Changing a minibinder against a Prevotella DUF6108 protein

The target is a DUF6108 family protein from Prevotella, or possibly one domain of it. Its site centres on a β-strand and the loops and strands around it.

Target sequence: MANAQEGLAVNNIFQQYGHSKGCKMVVMKNTKLRGFHLIIYKSLTYPDKYAADINTHLKTDRRAAKKIREVIDNGSIASGYYMMPPHANGINRYVLFSHTSKGKGAVIYIEDELSPEDIMTICYTKRGW

Starting binder, 68 residues: NKIQIKVEEKDDIVYIYIRDKDGNEFTITFSFDGGSRKIRRLVKKIKRKVYNSSDDGPLLILLYFLLL

Folding the sequences together gives this model.
């Protein structure tokens, strides 16, 4: 499925920062993770200097999102898990992010046929990943 | 299924293209401003994880992302 992130500002994050210094990007397609099928998985870690711009893109996408989980620390969002409006074909789209204590941030985009609960199961048991 | 790993370096960007034993396809991209020795050590670590991974290969890649 080409261009799975069409219509989302998170696409700009991966396009702009996927090859930037200090960033690490992982892309997986049609992958099984803990028995769950993911159509696409993209993740990016980034240094603090890109956080403001990346947060702007995340803020844009959050306006249309169903907020599954947020963790607030000192009045700001430390991590978030959002379900975006699905594709017209019914494929679900998820955005997750966190700011680590080491000054790095991380953004994850997932496209699949899974429910929000299945994604929560994957993320809730992440200390094994 | 045969494991395939291709490593390219261009303009201080390392691209690692992986097809694991289960047929899962990965692309790992990172910028690197250290010497070639650091690049080779990281690539070697990733290769070891891919070759030695169980059915949790994708999970192992996610662990690198989340822990690094």
């Amino acid at each position: 499925m080409a261009n799975a992130q069409e219509g989302l500002a998170v696409n700009n994050i991966f396009q702009q920062y996927g090859h930037s210094k200090g960033c690490k990007m992982v892309v997986m397609k049609n992958t099984k993770l803990r028995g769950f099928h993911l159509i696409i998985y993209k993740s990016l870690t980034y240094p603090d200097k890109y956080a403001a711009d990346i947060n702007t893109h995340l803020k844009t996408d959050r306006r249309a999102a169903k907020k599954i989980r947020e963790v607030i620390d000192n009045g700001s969002i430390a991590s978030g898990y959002y379900m975006m409006p699905p594709h017209a074909n019914g494929i679900n789209r998820y955005v997750l992010f966190s700011h680590t204590s080491k000054g790095k941030g991380a953004v994850i985009y997932i496209e699949d046929e899974l429910s929000p609960e299945d994604i929560m199961t994957i993320c809730y048991t992440k200390r094994g990943w | 299924n045969k494991i395939q790993i291709k490593v390219e370096e261009k303009d201080d960007i390392v691209y690692i293209y992986i097809r694991d034993k289960d047929g899962n396809e990965f692309t790992i991209t990172f910028s690197f401003d250290g010497g070639s020795r650091k690049i080779r050590r990281l690539v070697k670590k990733i290769k070891r994880k891919v070759y030695n991974s169980s059915d949790d290969g994708p999970l192992l890649i996610l662990l690198y992302f989340l822990l690094l």

At the start, T27 and T29 in the binder's third strand form backbone hydrogen bonds with target V27 and M25, while its second helix lies against target L33, Y41 and W129. All structures and binding verdicts here come from computation, not experiment. Each variant is made from, and compared with, the best design so far, called the template.

1. Does the D33W/L68T variant bind the target less well than the template? Prediction: Yes, less well. Binder loop residue D33 only grazes target K21, while terminal L68 rests against target K24 and hydrogen-bonds through its backbone to target K104. The variant has no reliable placement on the target, and neither change can be singled out.

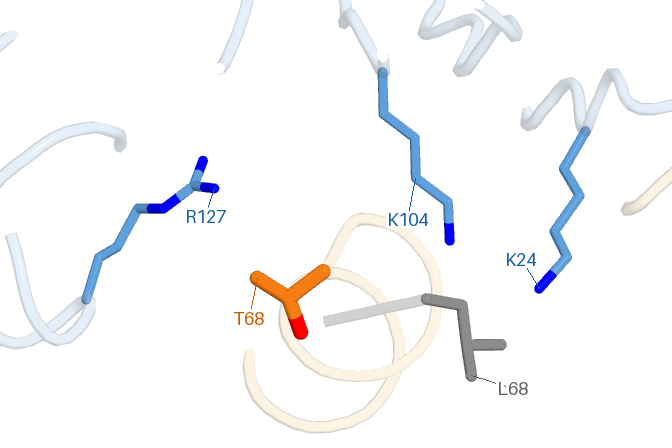
L68T near target K24, K104 and R127, with the old side chain gray, the new one orange and target residues blue. Here and below, any dashes link polar atoms that lie close in one sampled model; the text counts only contacts that most of the models share.

2. True or false: compared with the template, Y15D/L68E changes binding very little. Prediction: True. Binder Y15, in the second strand, leans on target H19, which aspartate hardly reaches. Glutamate at the binder's end merely brushes target K24 and K104. Both original side chains seem dispensable here.

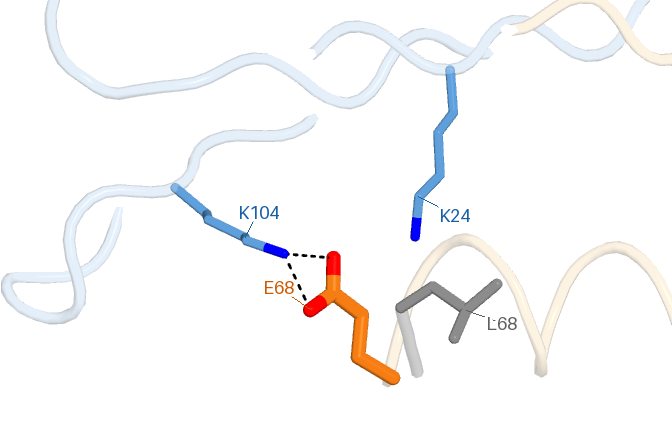
L68E beside target K24 and K104.

3. Does binding get worse or better with the L63F variant? Prediction: Most likely neither. At this second-helix position, leucine and phenylalanine both offer a nonpolar surface to target W129. Binder D56 gains a hydrogen bond to the backbone of target R34, and binder P58 meets target M28, without evident benefit.

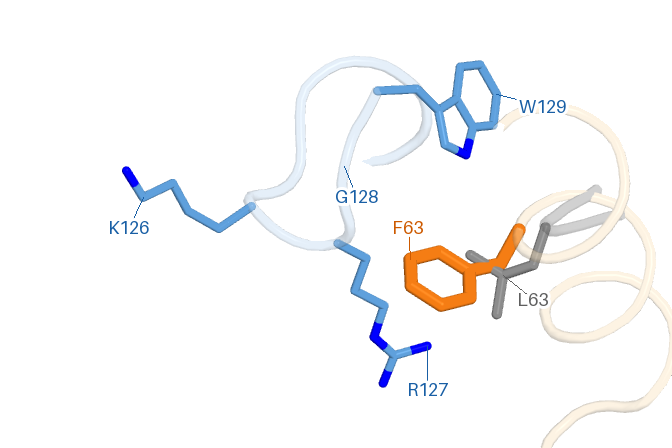
L63F with target K126, R127, G128 and W129.

4. Does I28L/T29R weaken the interaction between binder and target? Prediction: Yes, it weakens it. In the template's pairing strand, I28 sits against target V26, and T29 against target H19 and M25. The variant cannot be placed with confidence. A long, charged arginine may fit poorly here, though reshaping position 28 could also matter.

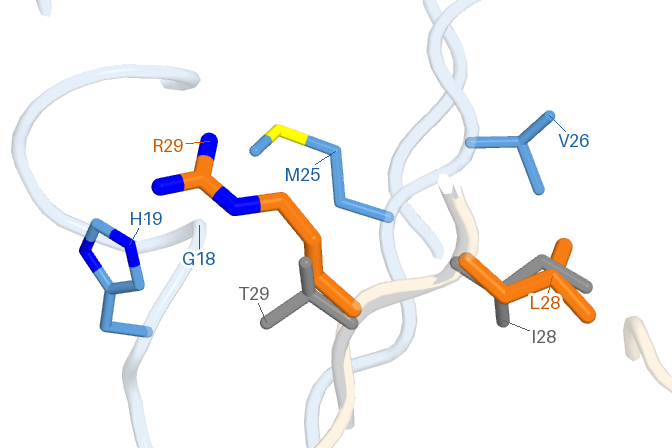
I28L and T29R with target G18, H19, M25 and V26.

5. Is L59E/L68Y neutral as far as binding goes? Prediction: No, it's detrimental. Binder L59, in the second helix, nestles against target L33 and W129, and binder L68 against target K24. No dependable binding arrangement emerges for the variant. Putting a charge into a nonpolar contact is a plausible cause, but the tyrosine may contribute.

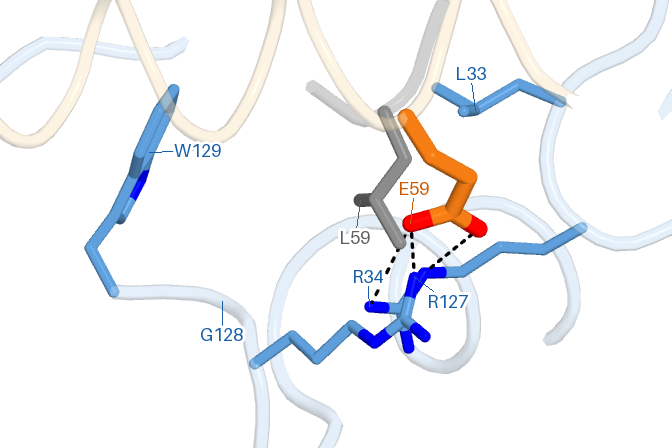
L59E with target L33, R34 and R127 to W129.

6. Is the Q4R/F32R variant worse at binding than the template? Prediction: No, it's better. Neither binder position, 4 in the first strand or 32 in a loop, touches the target steadily before or after. Binder L62 and L66 gain contact with target V26 and T45 respectively, while binder S31 loses hydrogen bonds to the target backbone at S20 and K21. These contacts do not clearly explain the gain. This variant becomes the template.

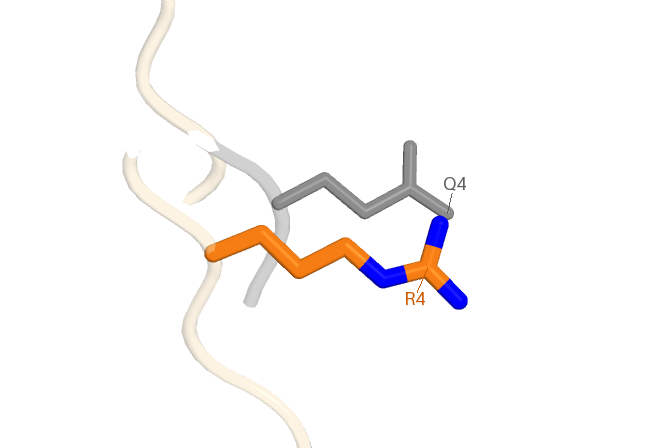
Q4R, with no target residue near enough to be drawn.

7. Does the T29I variant bind less well than the template? Prediction: No, just as well. Isoleucine keeps the backbone hydrogen bond and packing with target M25, but lets go of target H19. Like threonine, it branches at the β-carbon, a shape that suits strands and may explain the tolerance.

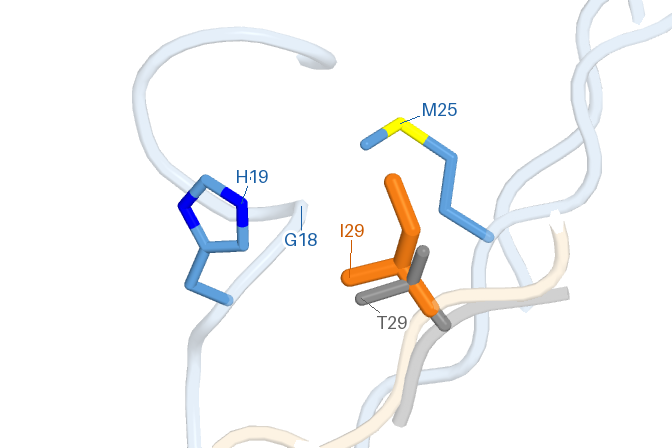
T29I with target G18, H19 and M25.

8. True or false: Y15Q makes little difference to binding. Prediction: True. Glutamine only skims target H19, where the tyrosine makes firmer contact, and binder S31 gains a hydrogen bond to the backbone of target G22. As in variant 2, the ring appears unnecessary.

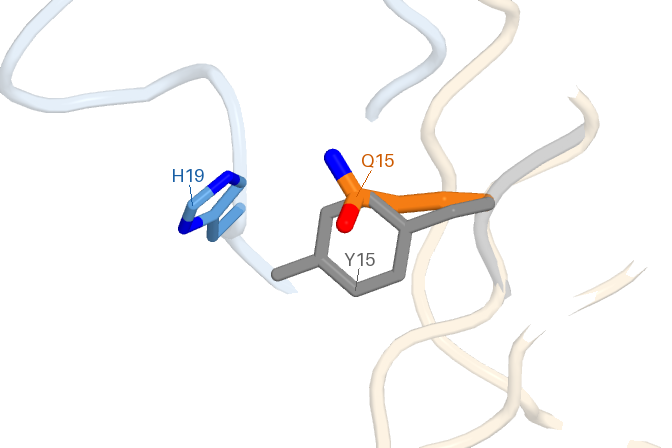
Y15Q beside target H19.

9. Can you tell whether binding gets worse or better with L62M? Prediction: Most likely neither. Binder L62, in the second helix, touches target V26, M28 and Y41. Methionine keeps the last two, and binder P58 gains contact with target M28. One nonpolar side chain apparently substitutes for another.

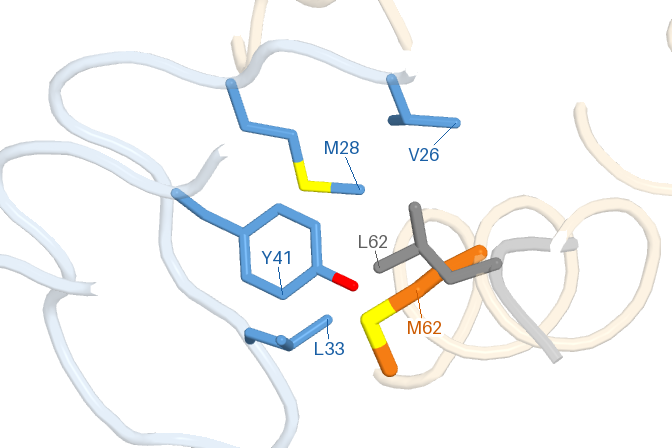
L62M with target V26, M28, L33 and Y41.

10. Does T29V/L59M weaken the interaction? Prediction: No, it is essentially unaffected. Valine preserves the pairing with target M25, though not the contact with target H19. Methionine stays against target L33 and trades target R34 for M28, keeping this contact nonpolar. Binder L66 leaves target T45.

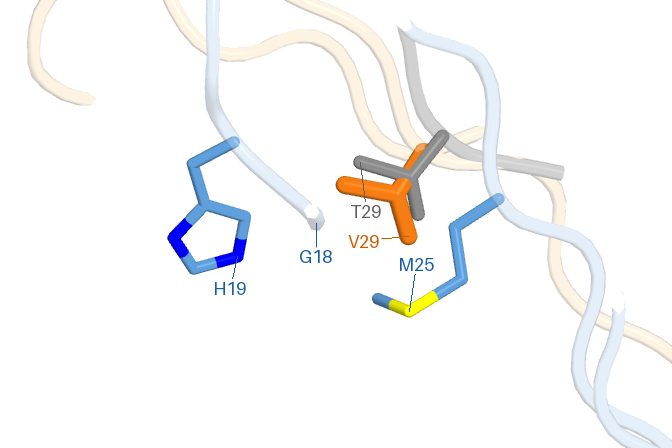
T29V with target G18, H19 and M25.

11. Is N24W a neutral change for binding? Prediction: No, it's detrimental. Both side chains at this third-strand position touch target T31, but with tryptophan the binder shifts and its L62 loses target M28. The large ring may be hard to accommodate.

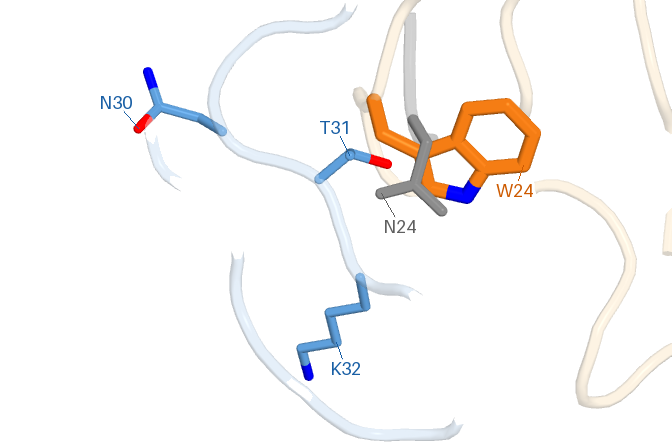
N24W beside target N30, T31 and K32.

12. Is the I28R variant worse at binding than the template? Prediction: Yes, far worse. Binder I28 makes a hydrophobic contact with target V26, between the backbone bonds joining the strands. With arginine, no convincing complex is modelled. This lone change suggests that the position cannot take a long, charged side chain.

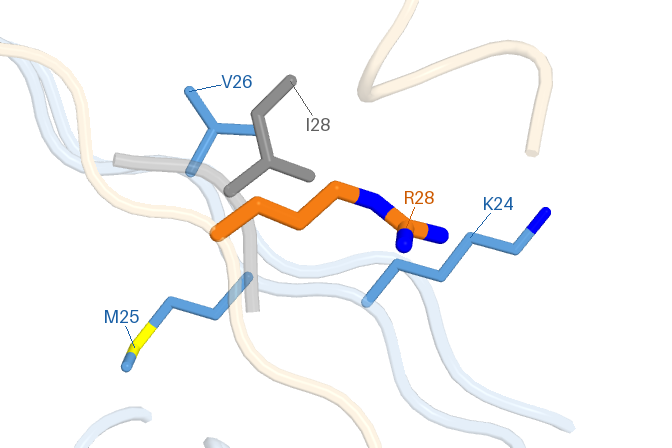
I28R with target K24, M25 and V26.

13. Does the N24F/L67I variant bind less well than the template? Prediction: Yes, less well. Phenylalanine extends the asparagine's contact with target T31 to N30 and K32. In the binder's second helix, L67 has no steady partner, and isoleucine just grazes target T45. The added contacts do not explain the loss, but variant 11 also points to a bulky ring at binder position 24.

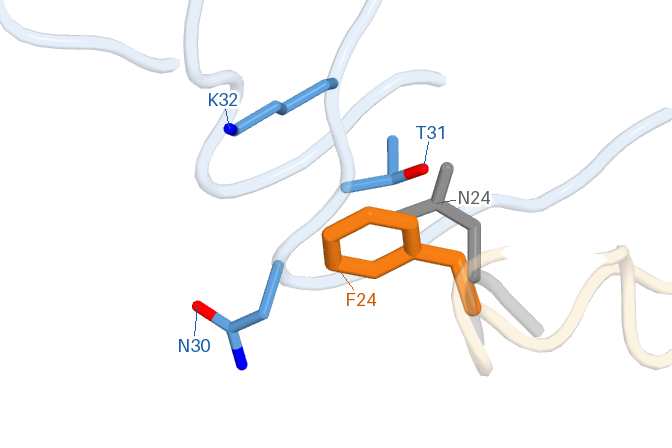
N24F beside target N30, T31 and K32.

14. True or false: T29V alone changes binding very little. Prediction: True. The backbone bond and packing with target M25 survive, while contact with target H19 lapses and binder L66 leaves target T45. The threonine hydroxyl seems to add little.

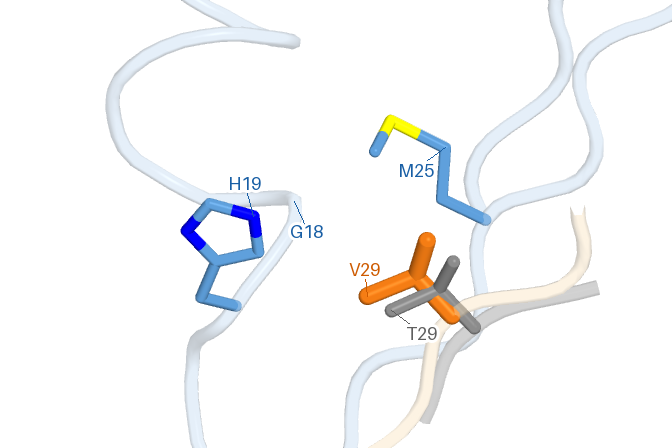
T29V near target G18, H19 and M25.

15. Does binding get worse or better with F30I? Prediction: Better, most likely. Both side chains in the pairing strand lie against target K24, but the binder repositions. Its S31 now touches target H19 and hydrogen-bonds to the backbone of target H19 and S20. Meanwhile binder L62 loses target V26 and M28, and binder L66 loses target T45. The smaller, β-branched residue may let the strand's end settle against the target loop. F30I joins the template.

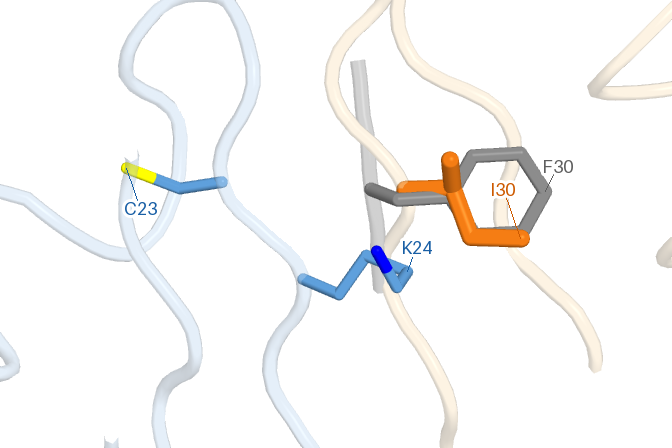
F30I with target C23 and K24.

16. Does G57E weaken the interaction between binder and target? Prediction: No, the interaction tightens greatly. Binder G57, in the loop before the second helix, has no steady partner, and glutamate only brushes target R127. The binder shifts, however: its N24 hydrogen-bonds to target T31, its P58 meets target R34 and its L60 meets target M28. Binder I30, L59 and L66 lose target K24, L33 and V26 respectively. Charge attraction may help, but so light a touch suggests that the rearrangement matters more. G57E is carried forward.

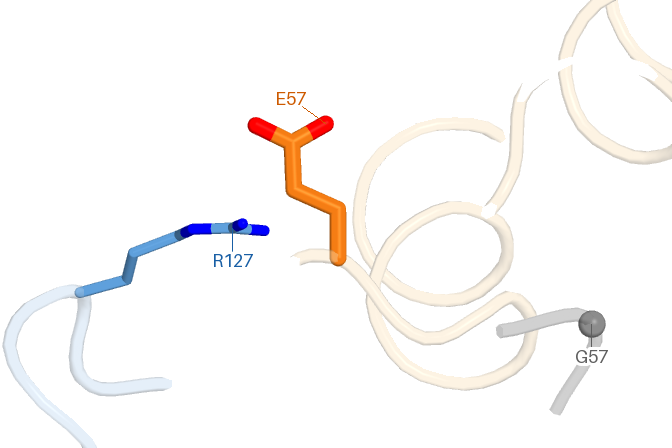
G57E near target R127, with the old binder laid onto the new pose.

17. Is P58A neutral as far as binding goes? Prediction: No, it's strongly detrimental. The binder's loop proline rests on target L33 and R34, whereas alanine holds no lasting contact. The binder moves, and although its I30 regains target K24, its L60 leaves target Y41, and its N24 and L67 lose hydrogen bonds to target T31 and K24. Proline probably supplies both packing and a rigid lead into the helix.

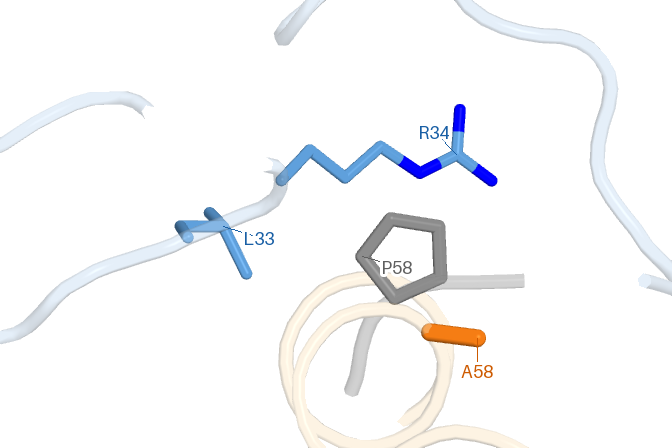
P58A beside target L33 and R34.

18. Is the T29I/Y64M variant worse at binding than the template? Prediction: No, they're comparable. Isoleucine retains the strand pairing and the contacts with target H19 and M25. Binder Y64, in the second helix, hydrogen-bonds to target S98 and touches target A106, I108 and W129; methionine instead finds target Y41 and C123. Binder Y15 and L68 gain target H19 and I108, perhaps offsetting losses that include hydrogen bonds from binder N24 and L67.

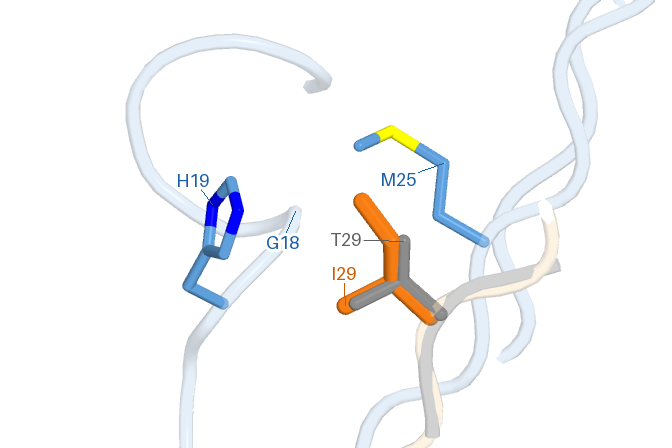
T29I near target G18, H19 and M25.

19. Does the T29Q/Y64F variant bind less well than the template? Prediction: Yes, far less well. Glutamine hardly touches target M25, and the backbone bond there disappears. Phenylalanine, lacking tyrosine's hydroxyl, loses the bond to target S98 and keeps only target W129. The binder shifts, and its N24 and S31 lose hydrogen bonds to target T31 and G22. Since variant 18 tolerates losing the bond to target S98, disturbed strand pairing is a plausible cause, but neither change is tested alone.

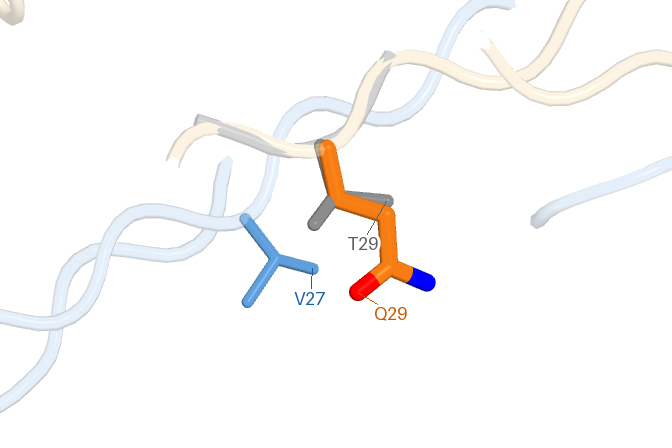
T29Q near target V27, with the old binder laid onto the new pose.

The best design is variant 16, which carries Q4R/F30I/F32R/G57E and is predicted to bind far better than the start.

Final binder: NKIRIKVEEKDDIVYIYIRDKDGNEFTITISRDGGSRKIRRLVKKIKRKVYNSSDDEPLLILLYFLLL

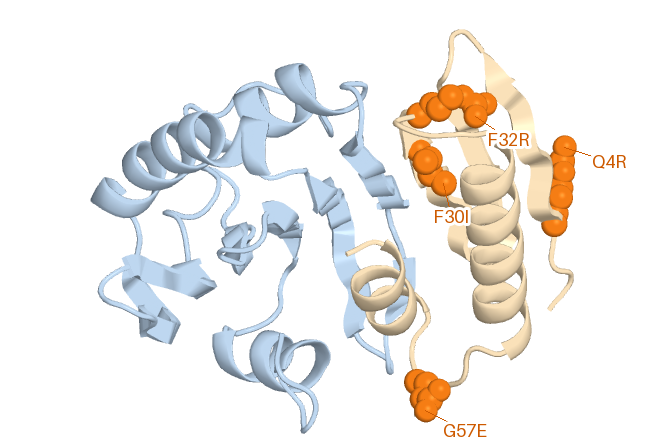
The final complex, with the target pale blue, the binder pale orange and side chains that differ from the start as orange spheres.

The predictions favor a binder strand paired with target M25 and V27, anchored at one end by binder S31 against target H19 to C23. Along this strand they favor a small polar residue at binder position 24, nonpolar I28 against target V26, a β-branched residue (threonine, valine or isoleucine) at 29, and isoleucine over phenylalanine at 30.

Beyond the strand, they favor binder E57 followed by P58, with binder L60 against target M28, L33 and Y41. Binder position 64 carries a sizeable, largely nonpolar side chain: tyrosine, or methionine when tried alongside T29I. Arginines at binder positions 4 and 32 are favored as a pair, for unclear reasons. The predictions argue against large rings at binder position 24, arginine at 28 and alanine at 58. Less certainly, because they come only in paired changes, long polar side chains at 29 and glutamate at 59 are also best avoided.